# Designing a minibinder against a DUF5615 family PIN-like protein

The target is a DUF5615 family PIN-like protein from Trebonia sp.

Target sequence: GAGRVGAAAGAAGPVTGPGGDKPDALLLDEMFSPAIADGLAARGIDCRAVVAEALLRALSDLEIFETALLEGRIIVTNNVPDFESLRGRARDAAGGAIPGLIYTSDFTFPRTKAYVARLVTALADAATGRETARHGGVLWLQPPS

Starting binder: QEEEEEEEIEEELEEILEEILKGGSAKQLKRLHKALLRIARRLRSGPSSSLRQIKRLIKAVARKAEEQEEEEQ

Predicted starting complex, target first:
């Protein structure tokens, strides 16, 4: 794939901090409000939301999975069974490339009035300075401090 | 064999571009978008220049499909 936009300059000694690598790009599954994508965009995070785009709403989970891989996006979803199944099949296929995944839980992020704000903060933290999901890995989203 | 597959893909891409230029319906554009995703999956282990071209076309078709959807509403 193409190199990451931005921060590729430093030859020796890159550090984690504000203004490092560009934030990870995200793709929010259907259970997430477009208000979350709006909040992330306000923080400079490249985020697409399935519910915000008619084209994405028309796609199956497999097609969403493929879209994320092609665009270099990390999928955010609470549908662990379906996406673990897709991830396992893709790993077994020729090529073996898979997108990163961020899983959420309604237990750790209950659907209260603060839900959108807490999700935006947590996802922004996960997209910046963190690398656990980038290379086809899985991250369980942690609540903000 | 890879050169022949690449030529077939380029021909298919040209046909897809021509359909975009004809201004297909939102439904037709959504079907083309899905076809392009299948092509990209097949190209994933092949030359990266072909994959870059298909990614650009996927974005163009998706944008046109969204515009056509708005017009049909």
């Amino acid at each position: 794939g193409a190199g990451r936009v931005g921060a590729a300059a430093g030859a020796a000694g890159p550090v984690t901090g504000p203004g490092g690598d560009k934030p990870d790009a995200l793709l929010l599954d259907e259970m997430f409000s477009p208000a979350i994508a709006d909040g992330l965009a306000a923080r400079g995070i490249d985020c697409r939301a399935v519910v915000a785009e008619a084209l994405l709403r028309a796609l199956s989970d497999l097609e969403i999975f493929e879209t994320a891989l092609l665009e270099g996006r990390i999928i955010v979803t609470n549908n662990v069974p379906d996406f673990e199944s897709l991830r396992g099949r893709a790993r077994d296929a020729a090529g073996g490339a898979i997108p990163g995944l961020i899983y959420t839980s309604d237990f750790t992020f209950p659907r209260t009035k603060a839900y959108v704000a807490r999700l935006v903060t947590a996802l922004a933290d996960a997209a910046t300075g963190r690398e656990t999901a980038r290379h086809g890995g899985v991250l369980w989203l942690q609540p903000p401090s | 064999q890879e050169e022949e597959e690449e030529e077939e893909i380029e021909e298919e891409l040209e046909e897809i571009l021509e359909e975009i230029l004809k201004g297909g319906s939102a439904k037709q554009l959504k079907r083309l978008h899905k076809a392009l995703l299948r092509i990209a999956r097949r190209l994933r282990s092949g030359p990266s220049s072909s994959l870059r071209q298909i990614k650009r076309l996927i974005k163009a078709v998706a944008r046109k499909a969204e515009e056509q959807e708005e017009e049909e509403q």

All structures and binding outcomes here are computed predictions, with no affinity measurements behind them.

## Round 1

Problem: The parent sequence is the best binder so far, initially the starting one. Characterise the predicted effect of changing it by A40W + R44W + A65G + E66I.

Solution: Unfavourable: predicted binding suffers, and the parent stays. In the parent's second helix, A40 rests on target L70, while R44 forms a salt bridge with target E66. Two tryptophans may crowd this patch, but the variant cannot be placed reliably, so the cause is uncertain.

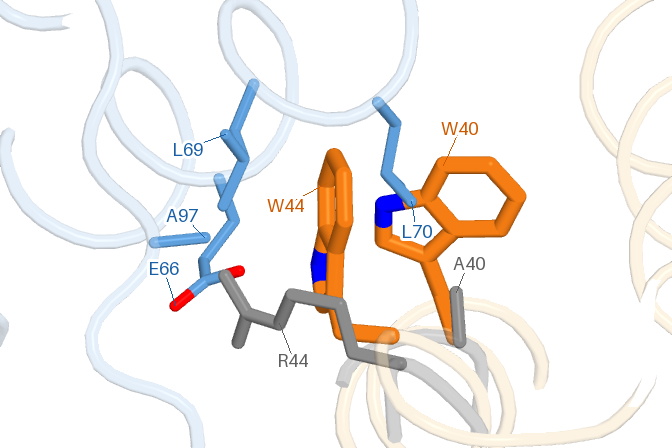
R44W and A40W overlaid on the parent's pose near target E66, L69 and L70, with old side chains gray, new ones orange and target residues blue. Each close-up shows one of several predicted models, with close polar atoms joined by dashes; the text goes by what most predictions agree on, which may be fewer bonds.

## Round 2

Problem: Is the A40R + R44K + K55E variant expected to bind the target worse?

Solution: Yes, worse, so it is dropped. Binder A40 and K55 both lie against target L70, and K55 hydrogen-bonds to its backbone. Glutamate cannot donate that bond, and arginine brings charge to a nonpolar contact. These are only possible causes, since no dependable pose emerges.

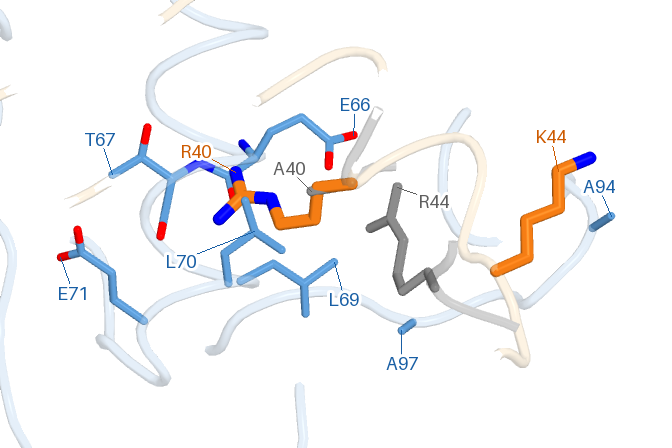
R44K and A40R overlaid on the parent's pose near target E66, L69 and L70.

## Round 3

Problem: How should the A62T variant rank against the parent sequence in predicted binding?

Solution: Far above it, and A62T is carried forward. In the third helix, alanine only grazes target L55, whereas threonine also brushes target R48 and E53. Binder V61 and A65 now settle against target L55, and K30 against target A58, although R44 leaves target L69. The gain may come from better seating of the helices, as threonine itself touches little.

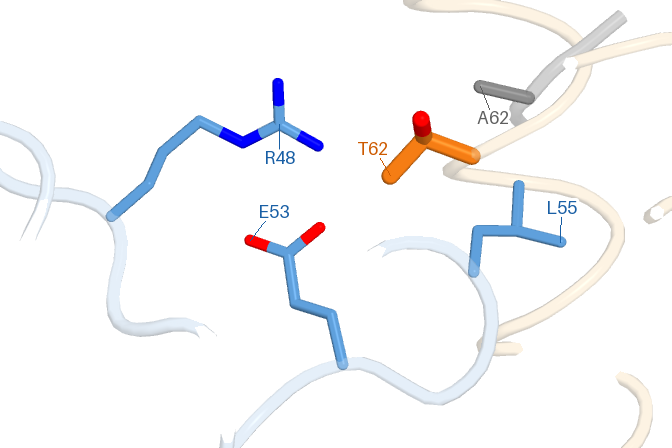
A62T beside target R48, E53 and L55.

## Round 4

Problem: Would L37V + R44F + I58E + E69D be predicted to mature affinity?

Solution: No, predicted affinity erodes sharply, and the parent stays. The changes shorten binder L37, which lies on target L59, and binder E69, which pairs with target R57. They also put an acid at position 58, near target E71. Lost reach and repulsion are plausible, but there is no reliable pose to confirm either.

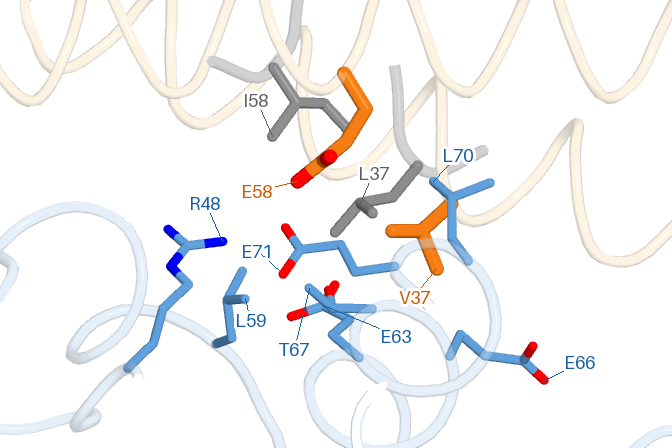
L37V and I58E near target L59, L70 and E71.

## Round 5

Problem: Characterise the predicted effect of I58H on binding to the target.

Solution: Unfavourable: modelled binding weakens, and the change is set aside. This third-helix isoleucine hardly reaches target L70 and E71, while histidine presses on both and hydrogen-bonds to E71. Elsewhere, binder L37 and R44 gain contacts, but E69 loses its salt bridge to target R57. That loss may outweigh the gains, though the contacts do not settle it.

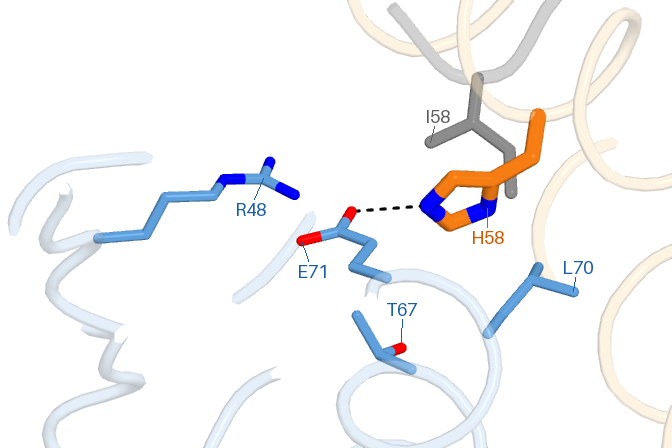
I58H beside target L70 and E71.

## Round 6

Problem: Is the A26M + L37I + Q53K variant expected to bind the target worse?

Solution: No, better, and it becomes the parent sequence. In the second helix, the longer M26 reaches target A54, where alanine had no lasting contact. I37 keeps the contact with target L59, and binder R41 gains one with target L62. Position 53 stays clear of the target. Added nonpolar contact may help, but no single change can be credited.

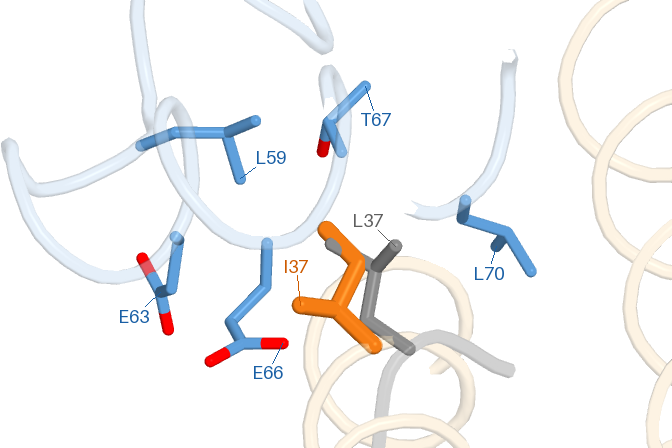
L37I near target L59, E63 and E66.

## Round 7

Problem: How should the H33Y + R41H + R44W + I58V variant rank against the parent sequence in predicted binding?

Solution: Far below it, so it is discarded. Y33 adds a hydrogen bond to target R48, and W44 spreads across target E66, L69 and A97. However, H41 gives up arginine's salt bridge to target E66 and its contact with target L62, while V58 remains marginal. The new aromatic contacts do not rescue the combination.

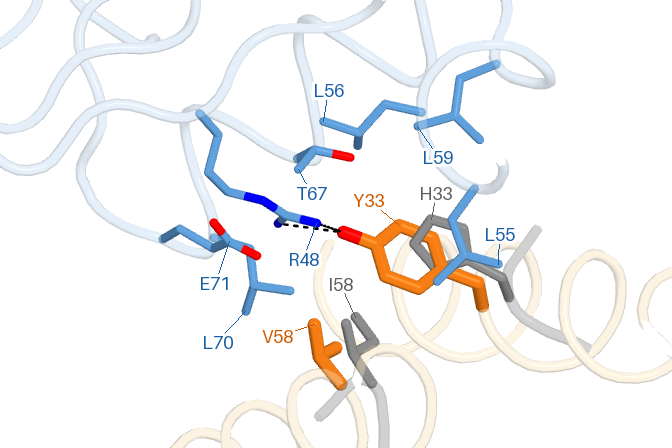
H33Y and I58V near target R48, L55, L59 and L70.

## Round 8

Problem: Would A40F + I58H + E66R be predicted to mature affinity?

Solution: Yes, predicted affinity improves, and all three are kept. F40 extends alanine's contact with target L70 to L69, a good match for a nonpolar ring. H58 lies against target L70 and E71. Binder R66 forms a salt bridge with target E53, despite the nearby positive charge of target R48. I58H alone loses in round 5, so its companions or the updated parent probably make the difference.

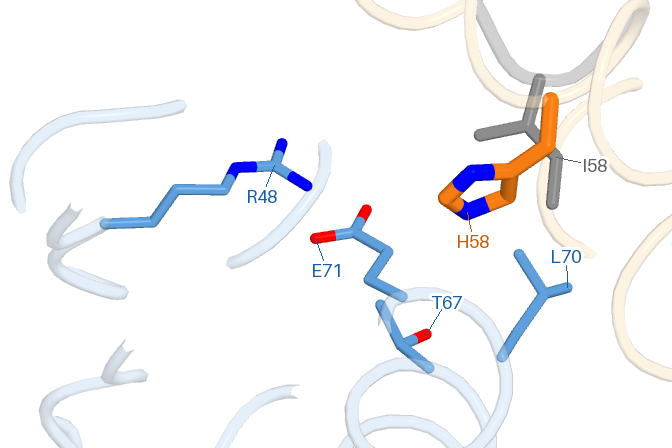
I58H near target T67, L70 and E71.

## Round 9

Problem: Characterise the predicted effect of M26A + I54L + V61F on binding to the target.

Solution: Strongly unfavourable: predicted binding falls, and the parent stays. L54 and F61 make firmer contact with target L70 and L55, respectively. Yet alanine at 26 no longer reaches target A54, and binder E69 loses its salt bridge to target R57. These losses may matter more than the added packing.

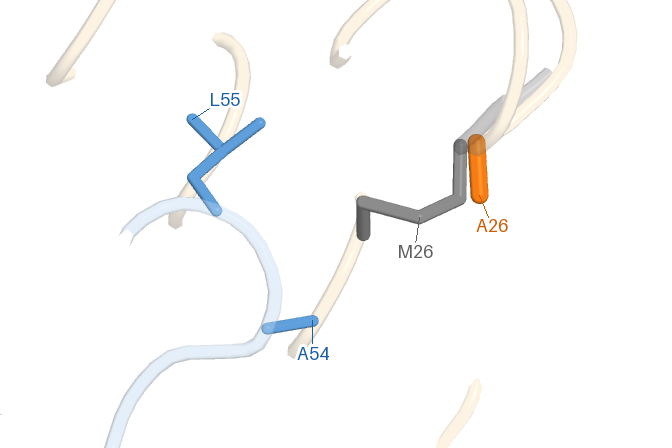
M26A near target A54 and L55.

## Round 10

Problem: Is the K34I variant expected to bind the target worse?

Solution: Yes, worse, and lysine is retained. From the second helix, K34 hydrogen-bonds to the backbone of target A58 and forms a salt bridge with target E63. Isoleucine still touches target L59 and E63 but can make neither polar bond, and binder K30 slips off target A58. A purely nonpolar side chain seems a poor fit here.

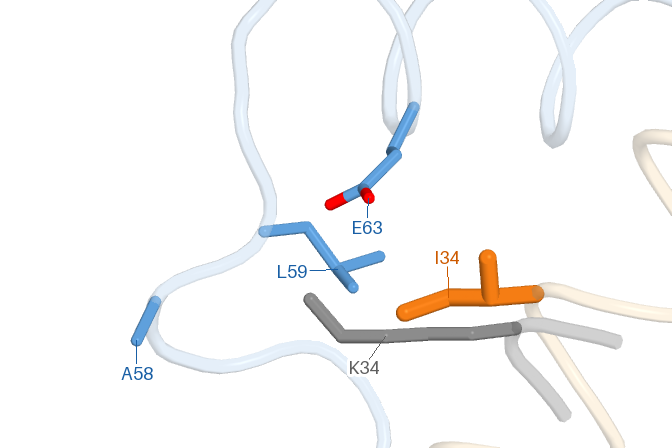
K34I beside target A58, L59 and E63.

## Round 11

Problem: How should the H58F variant rank against the parent sequence in predicted binding?

Solution: About level with it, so histidine stays. Phenylalanine keeps the contacts with target L70 and E71 and adds target T67. Either ring apparently fills this space adequately, without a need for histidine's polar atoms.

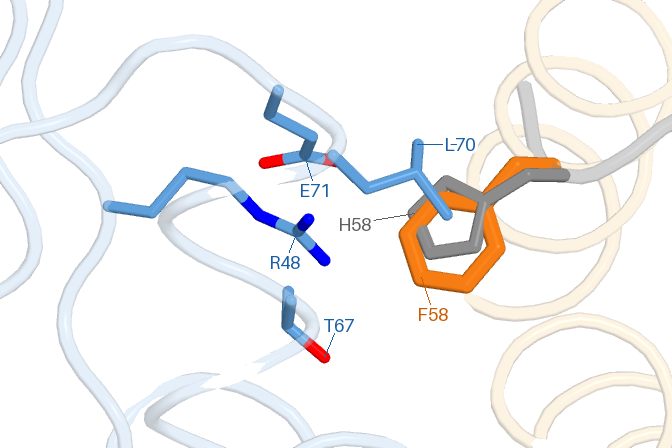
H58F beside target T67, L70 and E71.

## Round 12

Problem: Would F40R + H58Y + R66S be predicted to mature affinity?

Solution: No, predicted affinity drops steeply, and the variant is rejected. Y58 hydrogen-bonds to target E71, but R40 loses target L69, S66 loses the salt bridge to target E53, and binder K55 leaves target L70. Thinner cover of the leucines and the missing charge pair could both contribute.

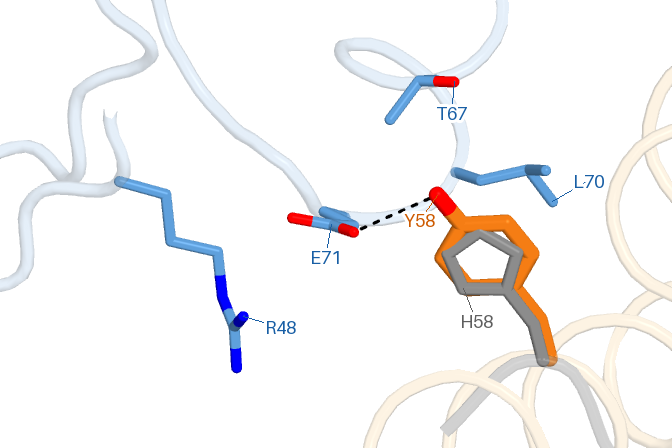
H58Y beside target L70 and E71.

## Round 13

Problem: Characterise the predicted effect of I37L on binding to the target.

Solution: Neutral: modelled binding is essentially unaltered, and I37 stays. Leucine keeps target E63 and E66 but loses L59, while nearby contacts shuffle. This reversal suggests that L37I is not the main source of the gain in round 6.

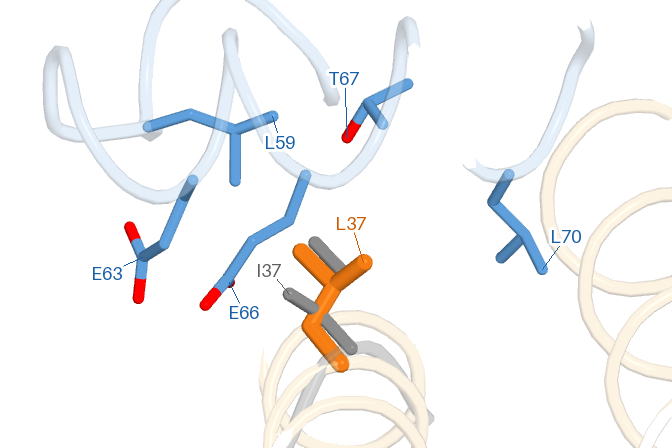
I37L near target L59, E63 and E66.

## Round 14

Problem: Is the K30R variant expected to bind the target worse?

Solution: No, about equally, and the parent is unchanged. In the second helix, K30 lies across target A54, L55 and A58, whereas arginine keeps only A58. The reduced contact has little computed cost, suggesting a tolerant position.

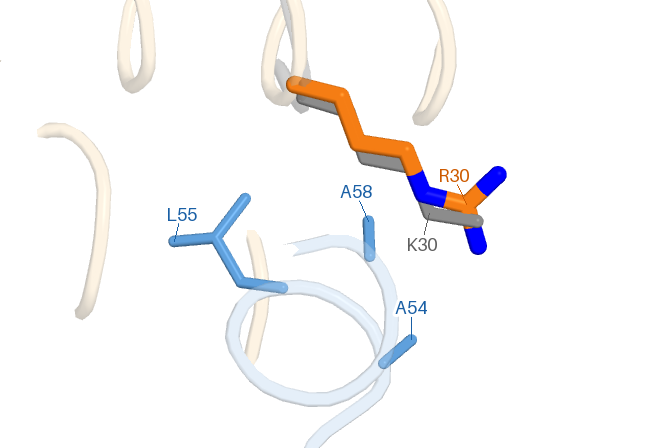
K30R near target A54, L55 and A58.

## Round 15

Problem: How should the K30Y + K34H + R41M + R66K variant rank against the parent sequence in predicted binding?

Solution: Roughly level, so it is not adopted. Y30 preserves lysine's contacts, and K66 keeps the salt bridge to target E53. M41 still lies on target L62 and E66 without a charge pair, while H34 loses lysine's polar bonds. Those bonds are therefore not indispensable in every setting, although the contacts do not show what compensates.

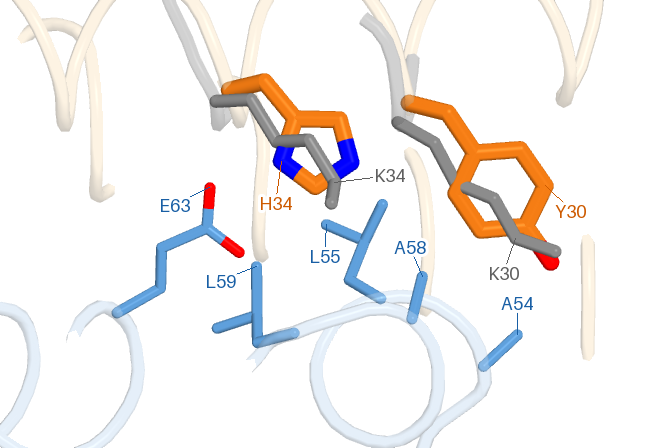
K30Y and K34H near target A54, L55, A58 and E63.

## Round 16

Problem: Would K30R + F40M + R41E + I54F be predicted to mature affinity?

Solution: No, predicted affinity erodes badly, and the parent stays. E41 replaces a salt bridge with an acid near target E66. M40 loses target L69, F54 finds no stable contact, and binder K55 and H58 both leave target L70. K30R is neutral alone, which points toward the other changes.

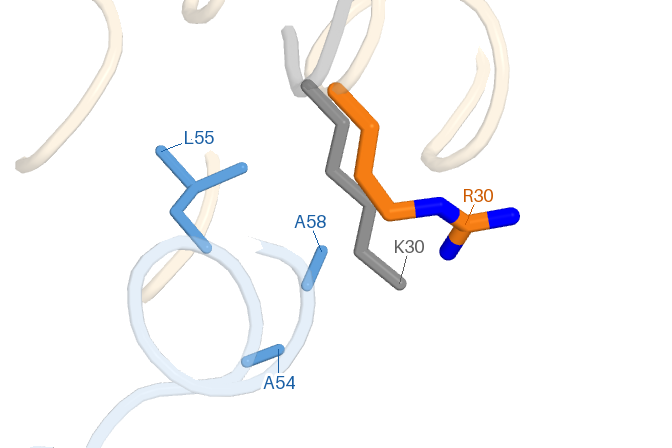
K30R beside target A54, L55 and A58.

## Round 17

Problem: Characterise the predicted effect of E11R + L21K + H33N + A65G on binding to the target.

Solution: Favourable: predicted binding improves, and this becomes the parent sequence. Positions 11 and 21, in the first helix, have no lasting target contact before or after. N33 loosens its hold on target L55 and L59, and G65 on L55, while binder M26 gains contact with that leucine. Smaller side chains may let the binder settle differently, but the contacts do not clearly explain the gain.

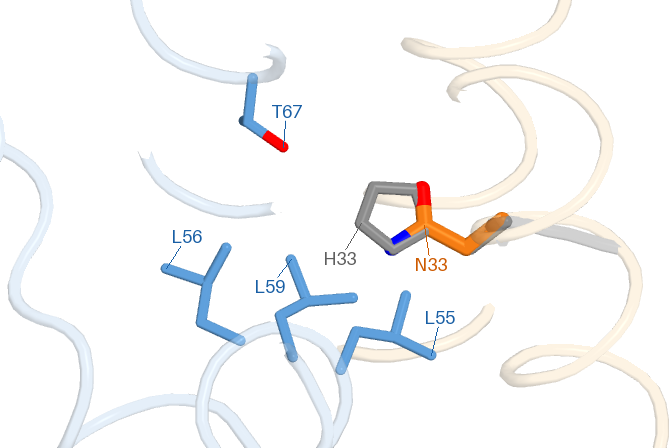
H33N near target L55 and L59.

## Round 18

Problem: Is the R44F variant expected to bind the target worse?

Solution: Yes, worse, so arginine stays. Binder R44 forms a salt bridge with target E66, whereas phenylalanine finds no steady partner. Binder I37 also loses target E63. This single change suggests that arginine suits the acidic neighbour better than a ring does.

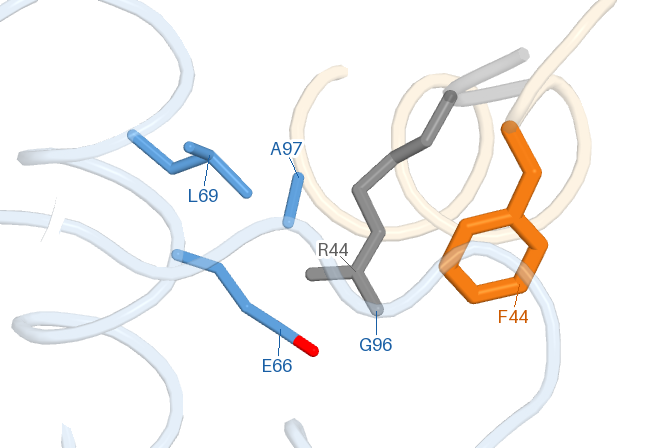
R44F near target E66, L69 and A97.

## Round 19

Problem: How should the R44S + G65D + R66H variant rank against the parent sequence in predicted binding?

Solution: Far below it, and it is discarded. S44 loses the salt bridge to target E66, and H66 trades the one to target E53 for a hydrogen bond. D65 puts a negative charge near that same E53, and binder E69 parts from target R57. Poorer charge matching is a likely explanation.

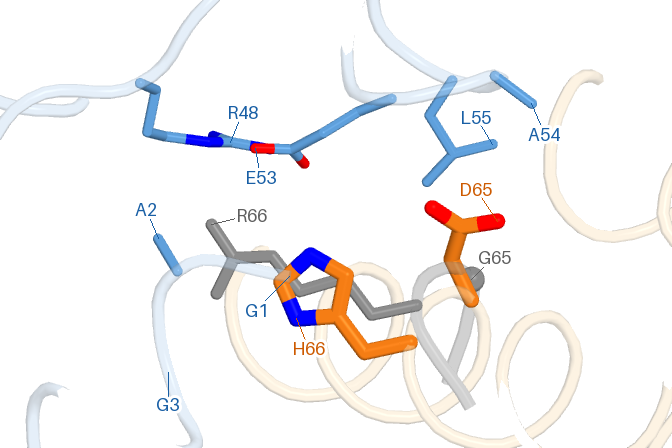
R66H and G65D near target R48, E53 and L55.

## What the predictions favor

The best design comes from round 17 and also carries the changes of rounds 3, 6 and 8. It is predicted to bind far better than the starting binder, with a confidently modelled interface.

Final binder: QEEEEEEEIERELEEILEEIKKGGSMKQLKRLNKALIRIFRRLRSGPSSSLRKIKRLHKAVTRKGREQEEEEQ

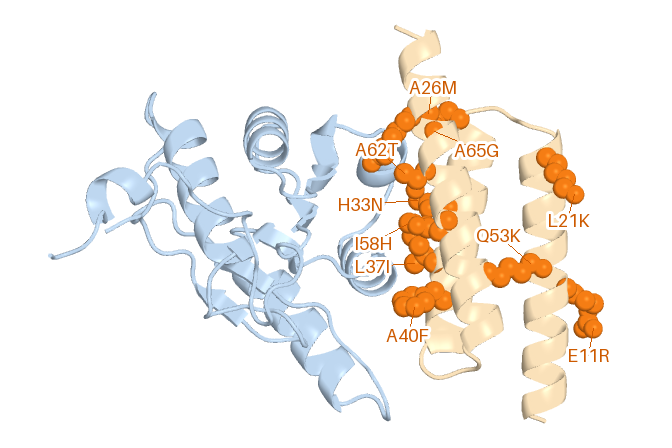
The final complex, with the target pale blue, the binder pale orange and side chains that differ from the start as orange spheres.

The predictions favor a binder whose second and third helices cover two nonpolar patches. Binder M26 and K30 lie over target A54 and L55, with I37 nearby on target L59. Binder F40, K55 and a ring at 58 gather around target L70. Threonine at 62 is the only single change that yields a gain, and a large one. Position 30 tolerates lysine or arginine, 37 isoleucine or leucine, and 58 histidine or phenylalanine.

Around these patches, the models favor complementary charges: binder K34 for target E63, binder R41 and R44 for target E66, a basic residue at binder 66 for target E53, and binder E69 for target R57. Single replacements support K34 and R44 most directly.

The changes to avoid are isoleucine at 34 and phenylalanine at 44. On the weaker evidence of combined changes, the predictions also disfavor arginine at 40 and acids at 41, 55, 58 or 65. Extra contacts that come at the cost of an existing salt bridge repeatedly accompany weaker predicted binding.